# Reading a nanobody interface, one mutation at a time

The target is a UBP-type domain-containing protein from the Terrabacteria group.

Target sequence: MTVRTDPHLALVRPVTPRAPGCEECLATRSPWVHLRLCLTCGHVGCCDSSPNRHARRHAAADGHPIVASLEPGEDWRWCFVHEAFV

Starting nanobody, numbered sequentially along the chain: DVQLVESGGGLVQPGGSLRLSCAASGFTFSSYNMGWFRQAPGKEREFIGAITSRRGSTYYAVSEKGRFTISRDNSKNTLYLQMNSLRPEDTAVYYCAADKDDDPYTRPEYFDYWGQGTLVTVSS

Every structure and binding effect here is a computed best guess, not a measurement.

## Glutamate in place of Thr106

Is glutamate in place of the binder's Thr106 an upgrade? No, it is predicted to be a large downgrade. In the CDR3 loop, Thr106 rests against target Trp76 and hydrogen-bonds through its backbone to target Glu74. The variant cannot be placed reliably on the target, perhaps because it brings a negative charge near Glu74. The starting design remains the template, the best design so far.

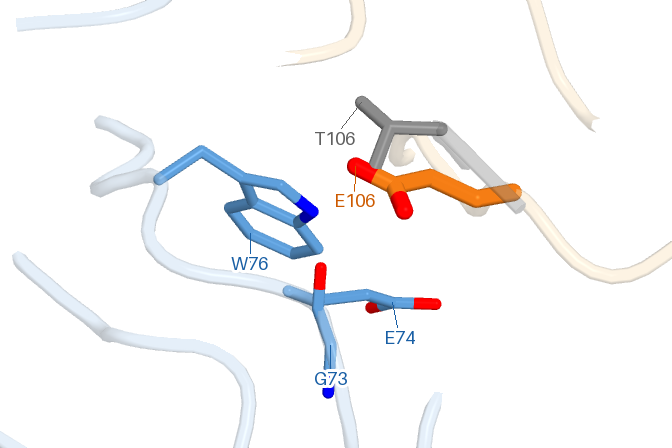
Glutamate (orange) in place of Thr106 (gray), with target Gly73, Glu74 and Trp76 (blue). These views use one predicted model apiece and draw its polar contacts as dashes; the discussion ignores those that don't recur across predictions.

## Arginine in place of Tyr105

What happens to binding with arginine in place of Tyr105? It is predicted to go up. The CDR3 tyrosine lies against target His34 and hydrogen-bonds to target Ser49. Arginine does both and adds a hydrogen bond to His34, which may outweigh the cost of sitting near the target's positively charged Arg36. This variant becomes the template.

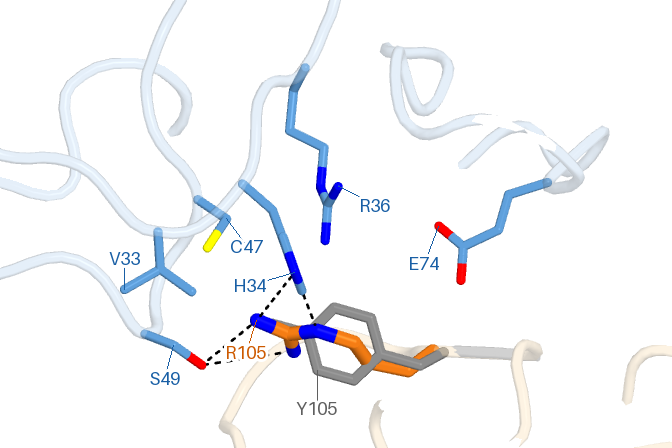
Arginine in place of Tyr105, with target His34, Arg36 and Ser49.

## Serine in place of Asp101

Does serine in place of Asp101 make the nanobody a weaker binder? No, the prediction is a far stronger one. In CDR3, Asp101 hydrogen-bonds to target Ser49, which the new serine only grazes. The backbone of binder Asp102 now bonds to Ser49 instead, and binder Asp103 loses an unfavorable charge contact with target Asp48. A smaller side chain may let the loop settle better. The mutation joins Arg105 in the template.

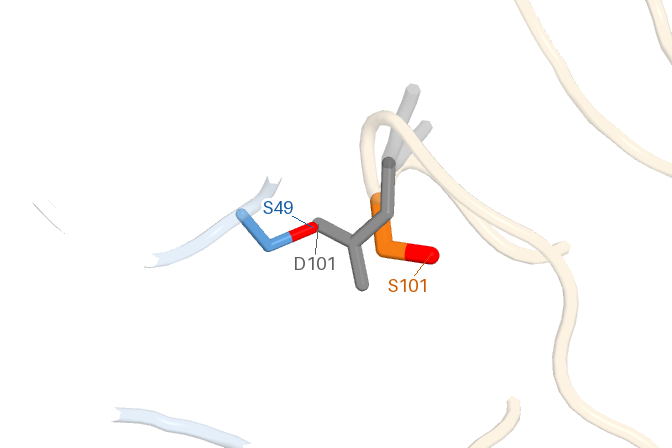
Serine in place of Asp101, with target Ser49.

## Isoleucine in place of Pro104

You need a binder at least as good as the template: does isoleucine in place of Pro104 clear that bar? No, it is predicted to fall far short. This CDR3 proline nestles against the target's aromatic Trp76, Trp78 and Phe85. Isoleucine is also hydrophobic, yet yields no convincing bound arrangement, suggesting that the ring's shape or its restraint on the backbone matters. Proline stays.

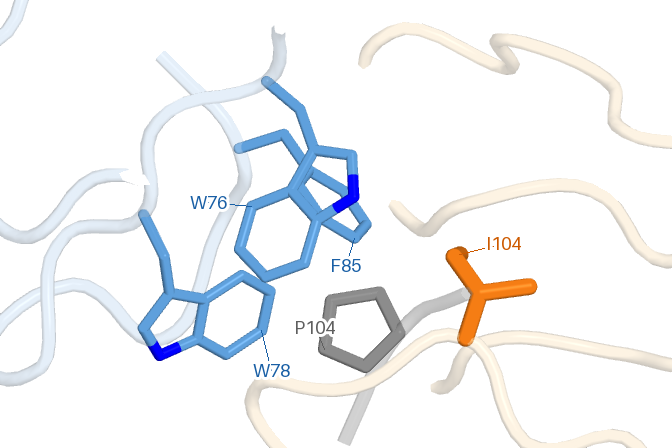
Isoleucine in place of Pro104, with target Trp76, Trp78 and Phe85.

## Glutamine in place of Ser101

Is glutamine in place of Ser101 an upgrade? No, it is modelled as a steep downgrade. Glutamine restores a hydrogen bond from this position to target Ser49, but the backbone of binder Asp102 loses its own, and the charges of binder Asp102 and Asp103 both come close to target Asp48. Since glutamine is neutral, serine's advantage probably owes something to its small size. The template keeps serine.

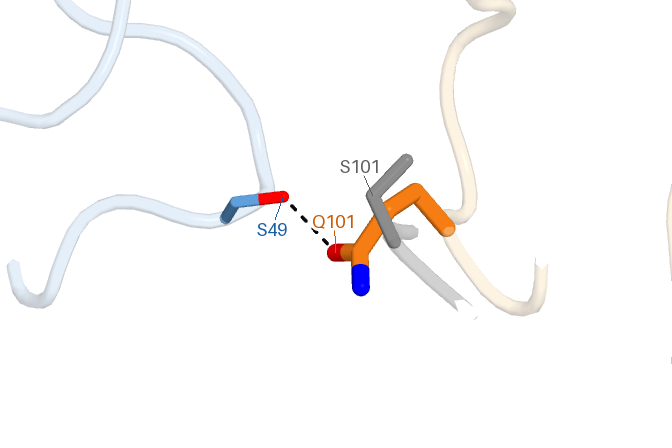
Glutamine in place of Ser101, with target Ser49.

## Glutamate in place of Asp103

What happens to binding with glutamate in place of Asp103? It is expected to drop sharply. In CDR3, Asp103 forms a salt bridge with the target's Arg36, touches its Cys47 and Asp48, and hydrogen-bonds to its Ser49. Glutamate keeps the bridge and bonds to the Asp48 backbone, but leaves Cys47 and Ser49 and brings its charge near that of Asp48.

The extra length seems to disturb other residues too. Binder Asp102 trades its contacts with Asp48 and Ser49 for a backbone bond to target Arg56, while binder Arg55 exchanges its salt bridge to target Glu83 for contacts with target His82. The mutation is dropped.

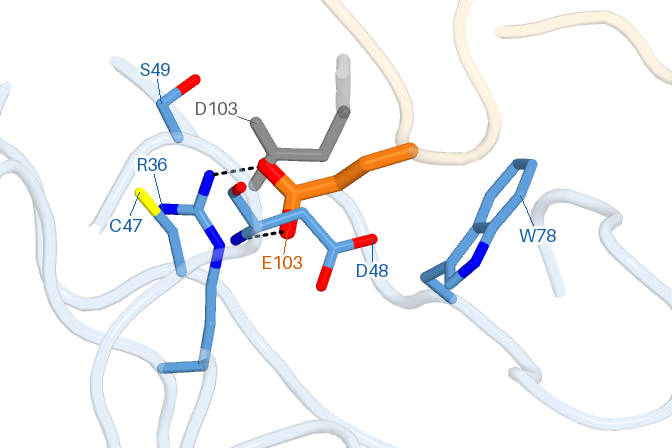
Glutamate in place of Asp103, with target Arg36, Cys47, Asp48 and Ser49.

## Tryptophan in place of Asp103

Does tryptophan in place of Asp103 make this a weaker binder? Yes, far weaker by prediction. No trustworthy complex emerges, so the new contacts are unknown. A bulky, neutral ring cannot replace the salt bridge to target Arg36 and may not fit beside target Cys47 and Asp48. Aspartate stays.

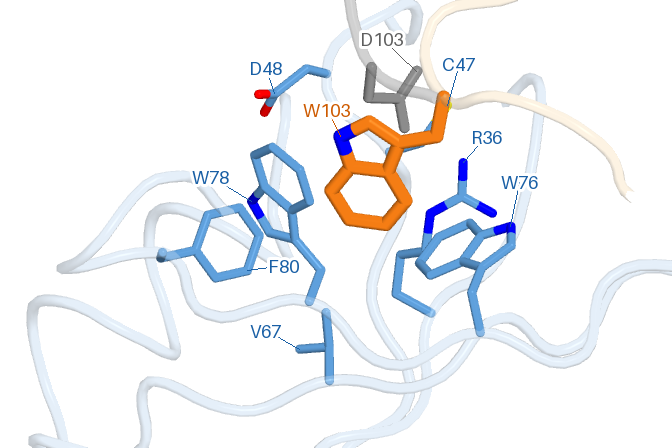
Tryptophan in place of Asp103, with target Arg36, Cys47, Asp48 and Trp78.

## Alanine in place of Ser57

Does alanine in place of Ser57 clear the bar set by the template? No, its predicted binding falls well below it. In CDR2, Ser57 sits against target Ala84 and hydrogen-bonds to the backbone of target Phe85. Alanine lacks only the hydroxyl, yet the variant's position on the target becomes uncertain. That bond to the target strand may therefore be an anchor, and serine is retained.

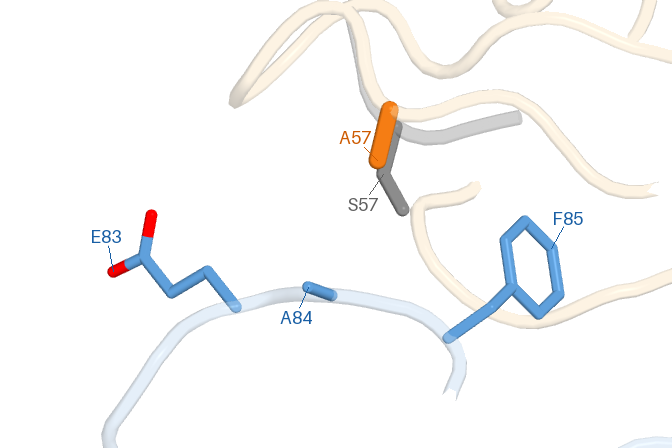
Alanine in place of Ser57, laid onto the template's pose, with target Glu83, Ala84 and Phe85.

## Asparagine in place of Asp103

Is asparagine in place of Asp103 an upgrade? No, this round predicts a major downgrade. Asparagine still touches target Asp48 but loses the salt bridge to target Arg36 and the contacts with target Cys47 and Ser49. Binder Asp102 also lets go of Asp48 and Ser49, and binder Arg105 loses its hydrogen bond to target His34. Asparagine preserves size and glutamate preserves charge, so the site appears to need both together. The template is unchanged.

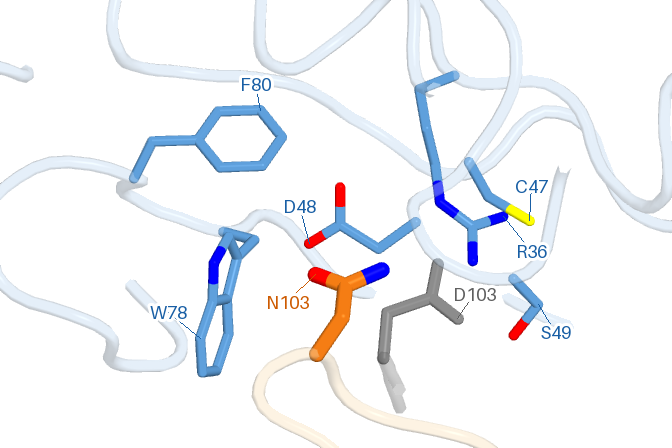
Asparagine in place of Asp103, with target Arg36, Cys47, Asp48 and Ser49.

## Lysine in place of Ser57

What happens to binding with lysine in place of Ser57? It is predicted to fall a long way. Although target Glu83 offers an opposite charge nearby, the variant has no dependable docking position. Lysine is probably too long to reproduce serine's close hydrogen bond to the backbone of target Phe85, and it is not carried forward.

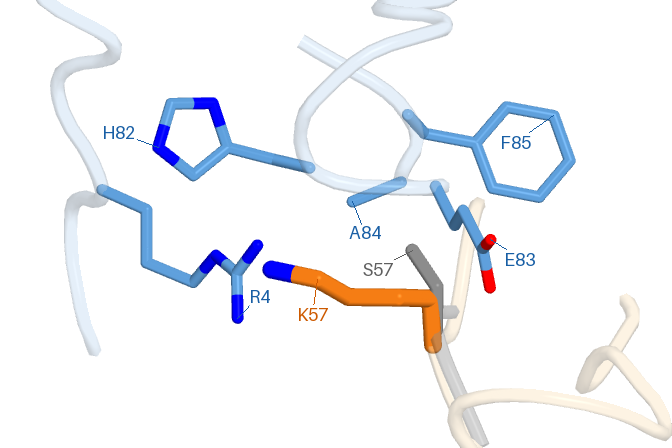
Lysine in place of Ser57, laid onto the template's pose, with target Arg4, Glu83, Ala84 and Phe85.

## Valine in place of Pro104

Does valine in place of Pro104 weaken the binder? Yes, predicted binding is much weaker. Valine is closer to proline in size than isoleucine is, but again no reliable complex results. Hydrophobicity alone seems insufficient against target Trp76, Trp78 and Phe85, and proline may also hold the turn that positions its CDR3 neighbors. It remains in the template.

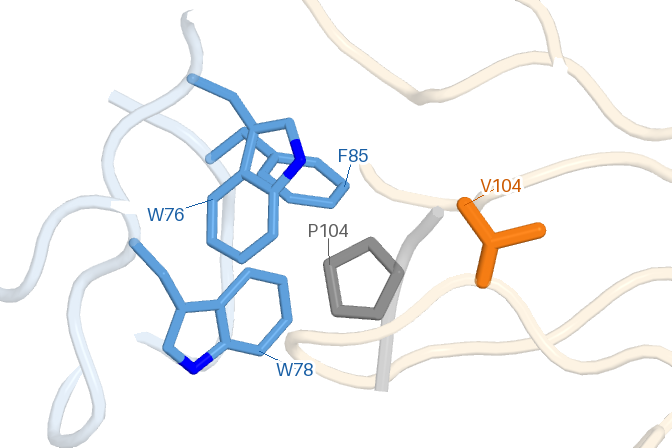
Valine in place of Pro104, with target Trp76, Trp78 and Phe85.

## Alanine in place of Tyr59

If you need a binder at least as good as the template, will alanine in place of Tyr59 do? Yes, it is predicted to roughly match it. This CDR2 tyrosine hydrogen-bonds to target Asp75 and leans on that residue and on target Trp76 and Phe85. Alanine keeps only the Phe85 contact, so the others apparently add little on balance. With no clear gain, the template keeps tyrosine.

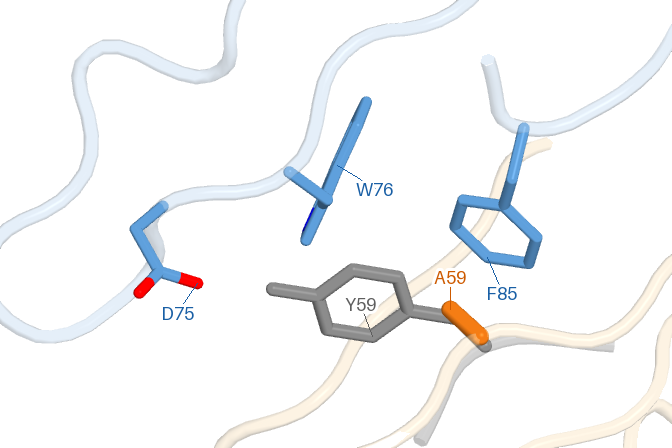
Alanine in place of Tyr59, with target Asp75, Trp76 and Phe85.

## Asparagine in place of Arg105

Is asparagine in place of Arg105 an upgrade? No, the computed result is a large downgrade. Asparagine keeps the hydrogen bond to target His34 but no longer lies against it, as both arginine and tyrosine do. Target Ser49 bonds to binder Ser101 instead of the Asp102 backbone, and the charges of binder Asp102 and Asp103 approach target Asp48. A longer side chain on His34 may help brace the whole loop. Arginine stays.

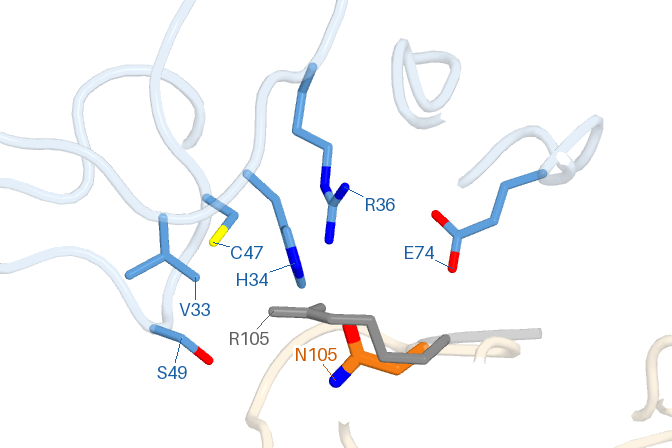
Asparagine in place of Arg105, with target His34, Arg36 and Ser49.

## Arginine in place of Tyr59

What happens to binding with arginine in place of Tyr59? It is expected to stay about where it is. Arginine replaces the hydrogen bond to target Asp75 with a salt bridge and still touches target Trp76 and Phe85. The new charge pair may only repay the cost of shedding water and ordering a flexible side chain. Tyrosine is kept.

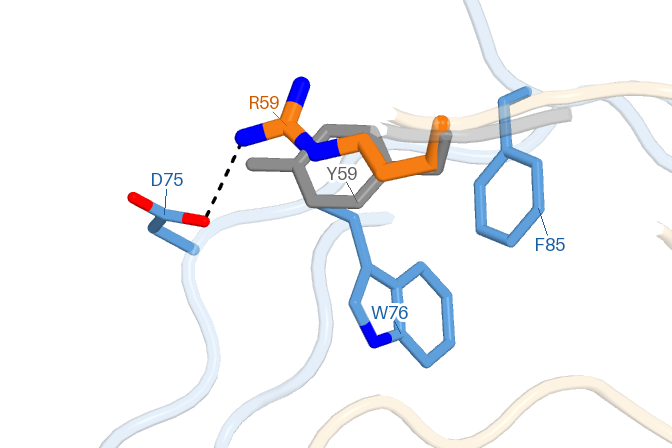
Arginine in place of Tyr59, with target Asp75, Trp76 and Phe85.

## Phenylalanine in place of Ser57

Does phenylalanine in place of Ser57 make the nanobody a weaker binder? Yes, it is modelled as far weaker. How the variant would sit on the target is unresolved. Its ring may crowd target Ala84, but alanine also fares badly here, so the simpler inference is that the hydroxyl's bond to the target backbone is missed. Serine stays.

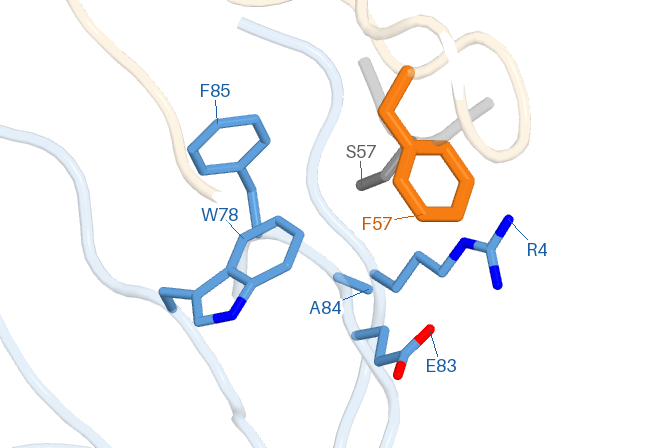
Phenylalanine in place of Ser57, with target Trp78, Glu83, Ala84 and Phe85.

## Isoleucine in place of Tyr110

Does isoleucine in place of Tyr110 at least match the template? No, it is predicted to miss by a wide margin. In CDR3, Tyr110 spans target His34 and Glu74, whereas isoleucine reaches only His34. Binder Arg105 also loses its hold on His34, and binder Asp102 its backbone bond to target Ser49. The broad ring may support the loop as well as touch the target, and the template retains it.

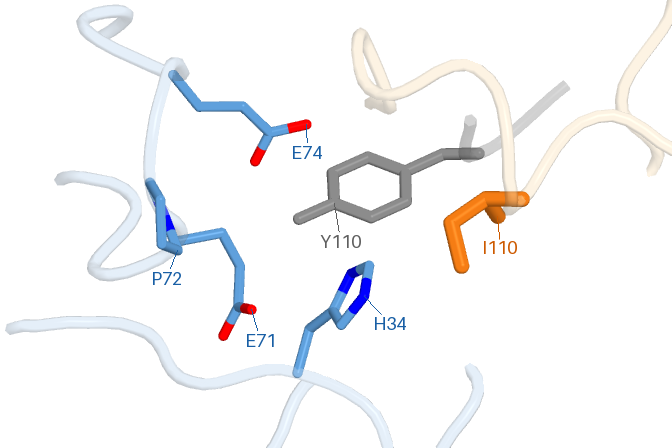
Isoleucine in place of Tyr110, with target His34, Glu71, Pro72 and Glu74.

## Tryptophan in place of Tyr59

Is tryptophan in place of Tyr59 an upgrade? No, it is a severe predicted downgrade. The variant gives no credible placement to compare with tyrosine's contacts on target Asp75, Trp76 and Phe85. Since small alanine and flexible arginine are both tolerated, the rigid double ring may simply be too wide. The mutation is left out.

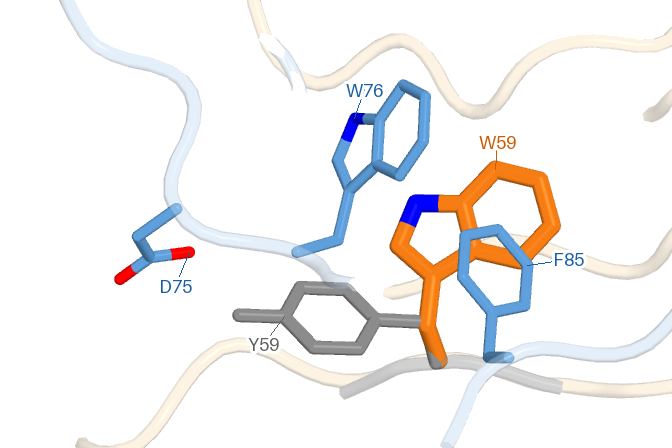
Tryptophan in place of Tyr59, laid onto the template's pose, with target Asp75, Trp76 and Phe85.

## What this target wants from a binder

The best design in the series carries serine in place of Asp101 and arginine in place of Tyr105. It is predicted to bind far better than the starting nanobody, with moderate confidence in the modelled interface.

Final sequence: DVQLVESGGGLVQPGGSLRLSCAASGFTFSSYNMGWFRQAPGKEREFIGAITSRRGSTYYAVSEKGRFTISRDNSKNTLYLQMNSLRPEDTAVYYCAADKSDDPRTRPEYFDYWGQGTLVTVSS

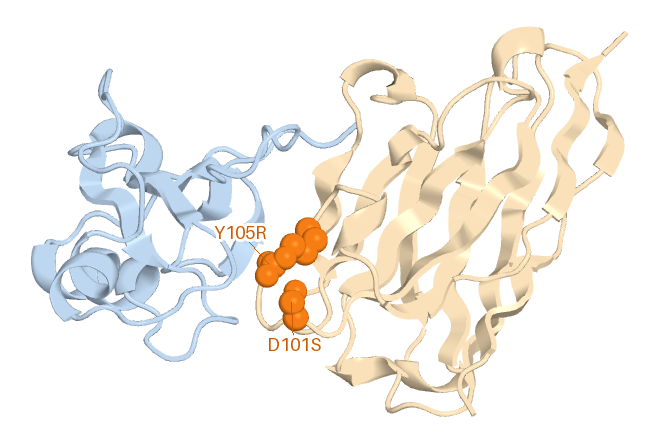
The whole final complex, with the target pale blue, the binder pale orange, and binder Ser101 and Arg105 as orange spheres.

The predictions favor a precisely shaped CDR3. At its center, aspartate at binder position 103 has the charge and length to pair with target Arg36, and proline at 104 fits against target Trp76, Trp78 and Phe85. A long arginine at 105 and an aromatic tyrosine at 110 share target His34, while a neutral threonine at 106 meets target Glu74 and Trp76. A small serine at 101 appears to leave target Ser49 available to the backbone of binder Asp102, whose side chain pairs with target Arg53.

In CDR2, the predictions favor serine at 57, with its hydroxyl on the backbone of target Phe85. Position 59 is more forgiving, accepting tyrosine, alanine or arginine about equally. Binder Thr52 touches target Trp78 and Phe85, and binder Arg54 and Arg55 pair with target Glu83, though no round tests their importance.

The predictions argue against glutamine at 101, glutamate at 106, tryptophan at 59, and shrinking 105 to asparagine or 110 to isoleucine. At 57, 103 and 104, they disfavor even conservative replacements. They also suggest judging any new hydrogen bond by what it costs the neighboring residues, especially if it brings the binder's acidic side chains closer to target Asp48.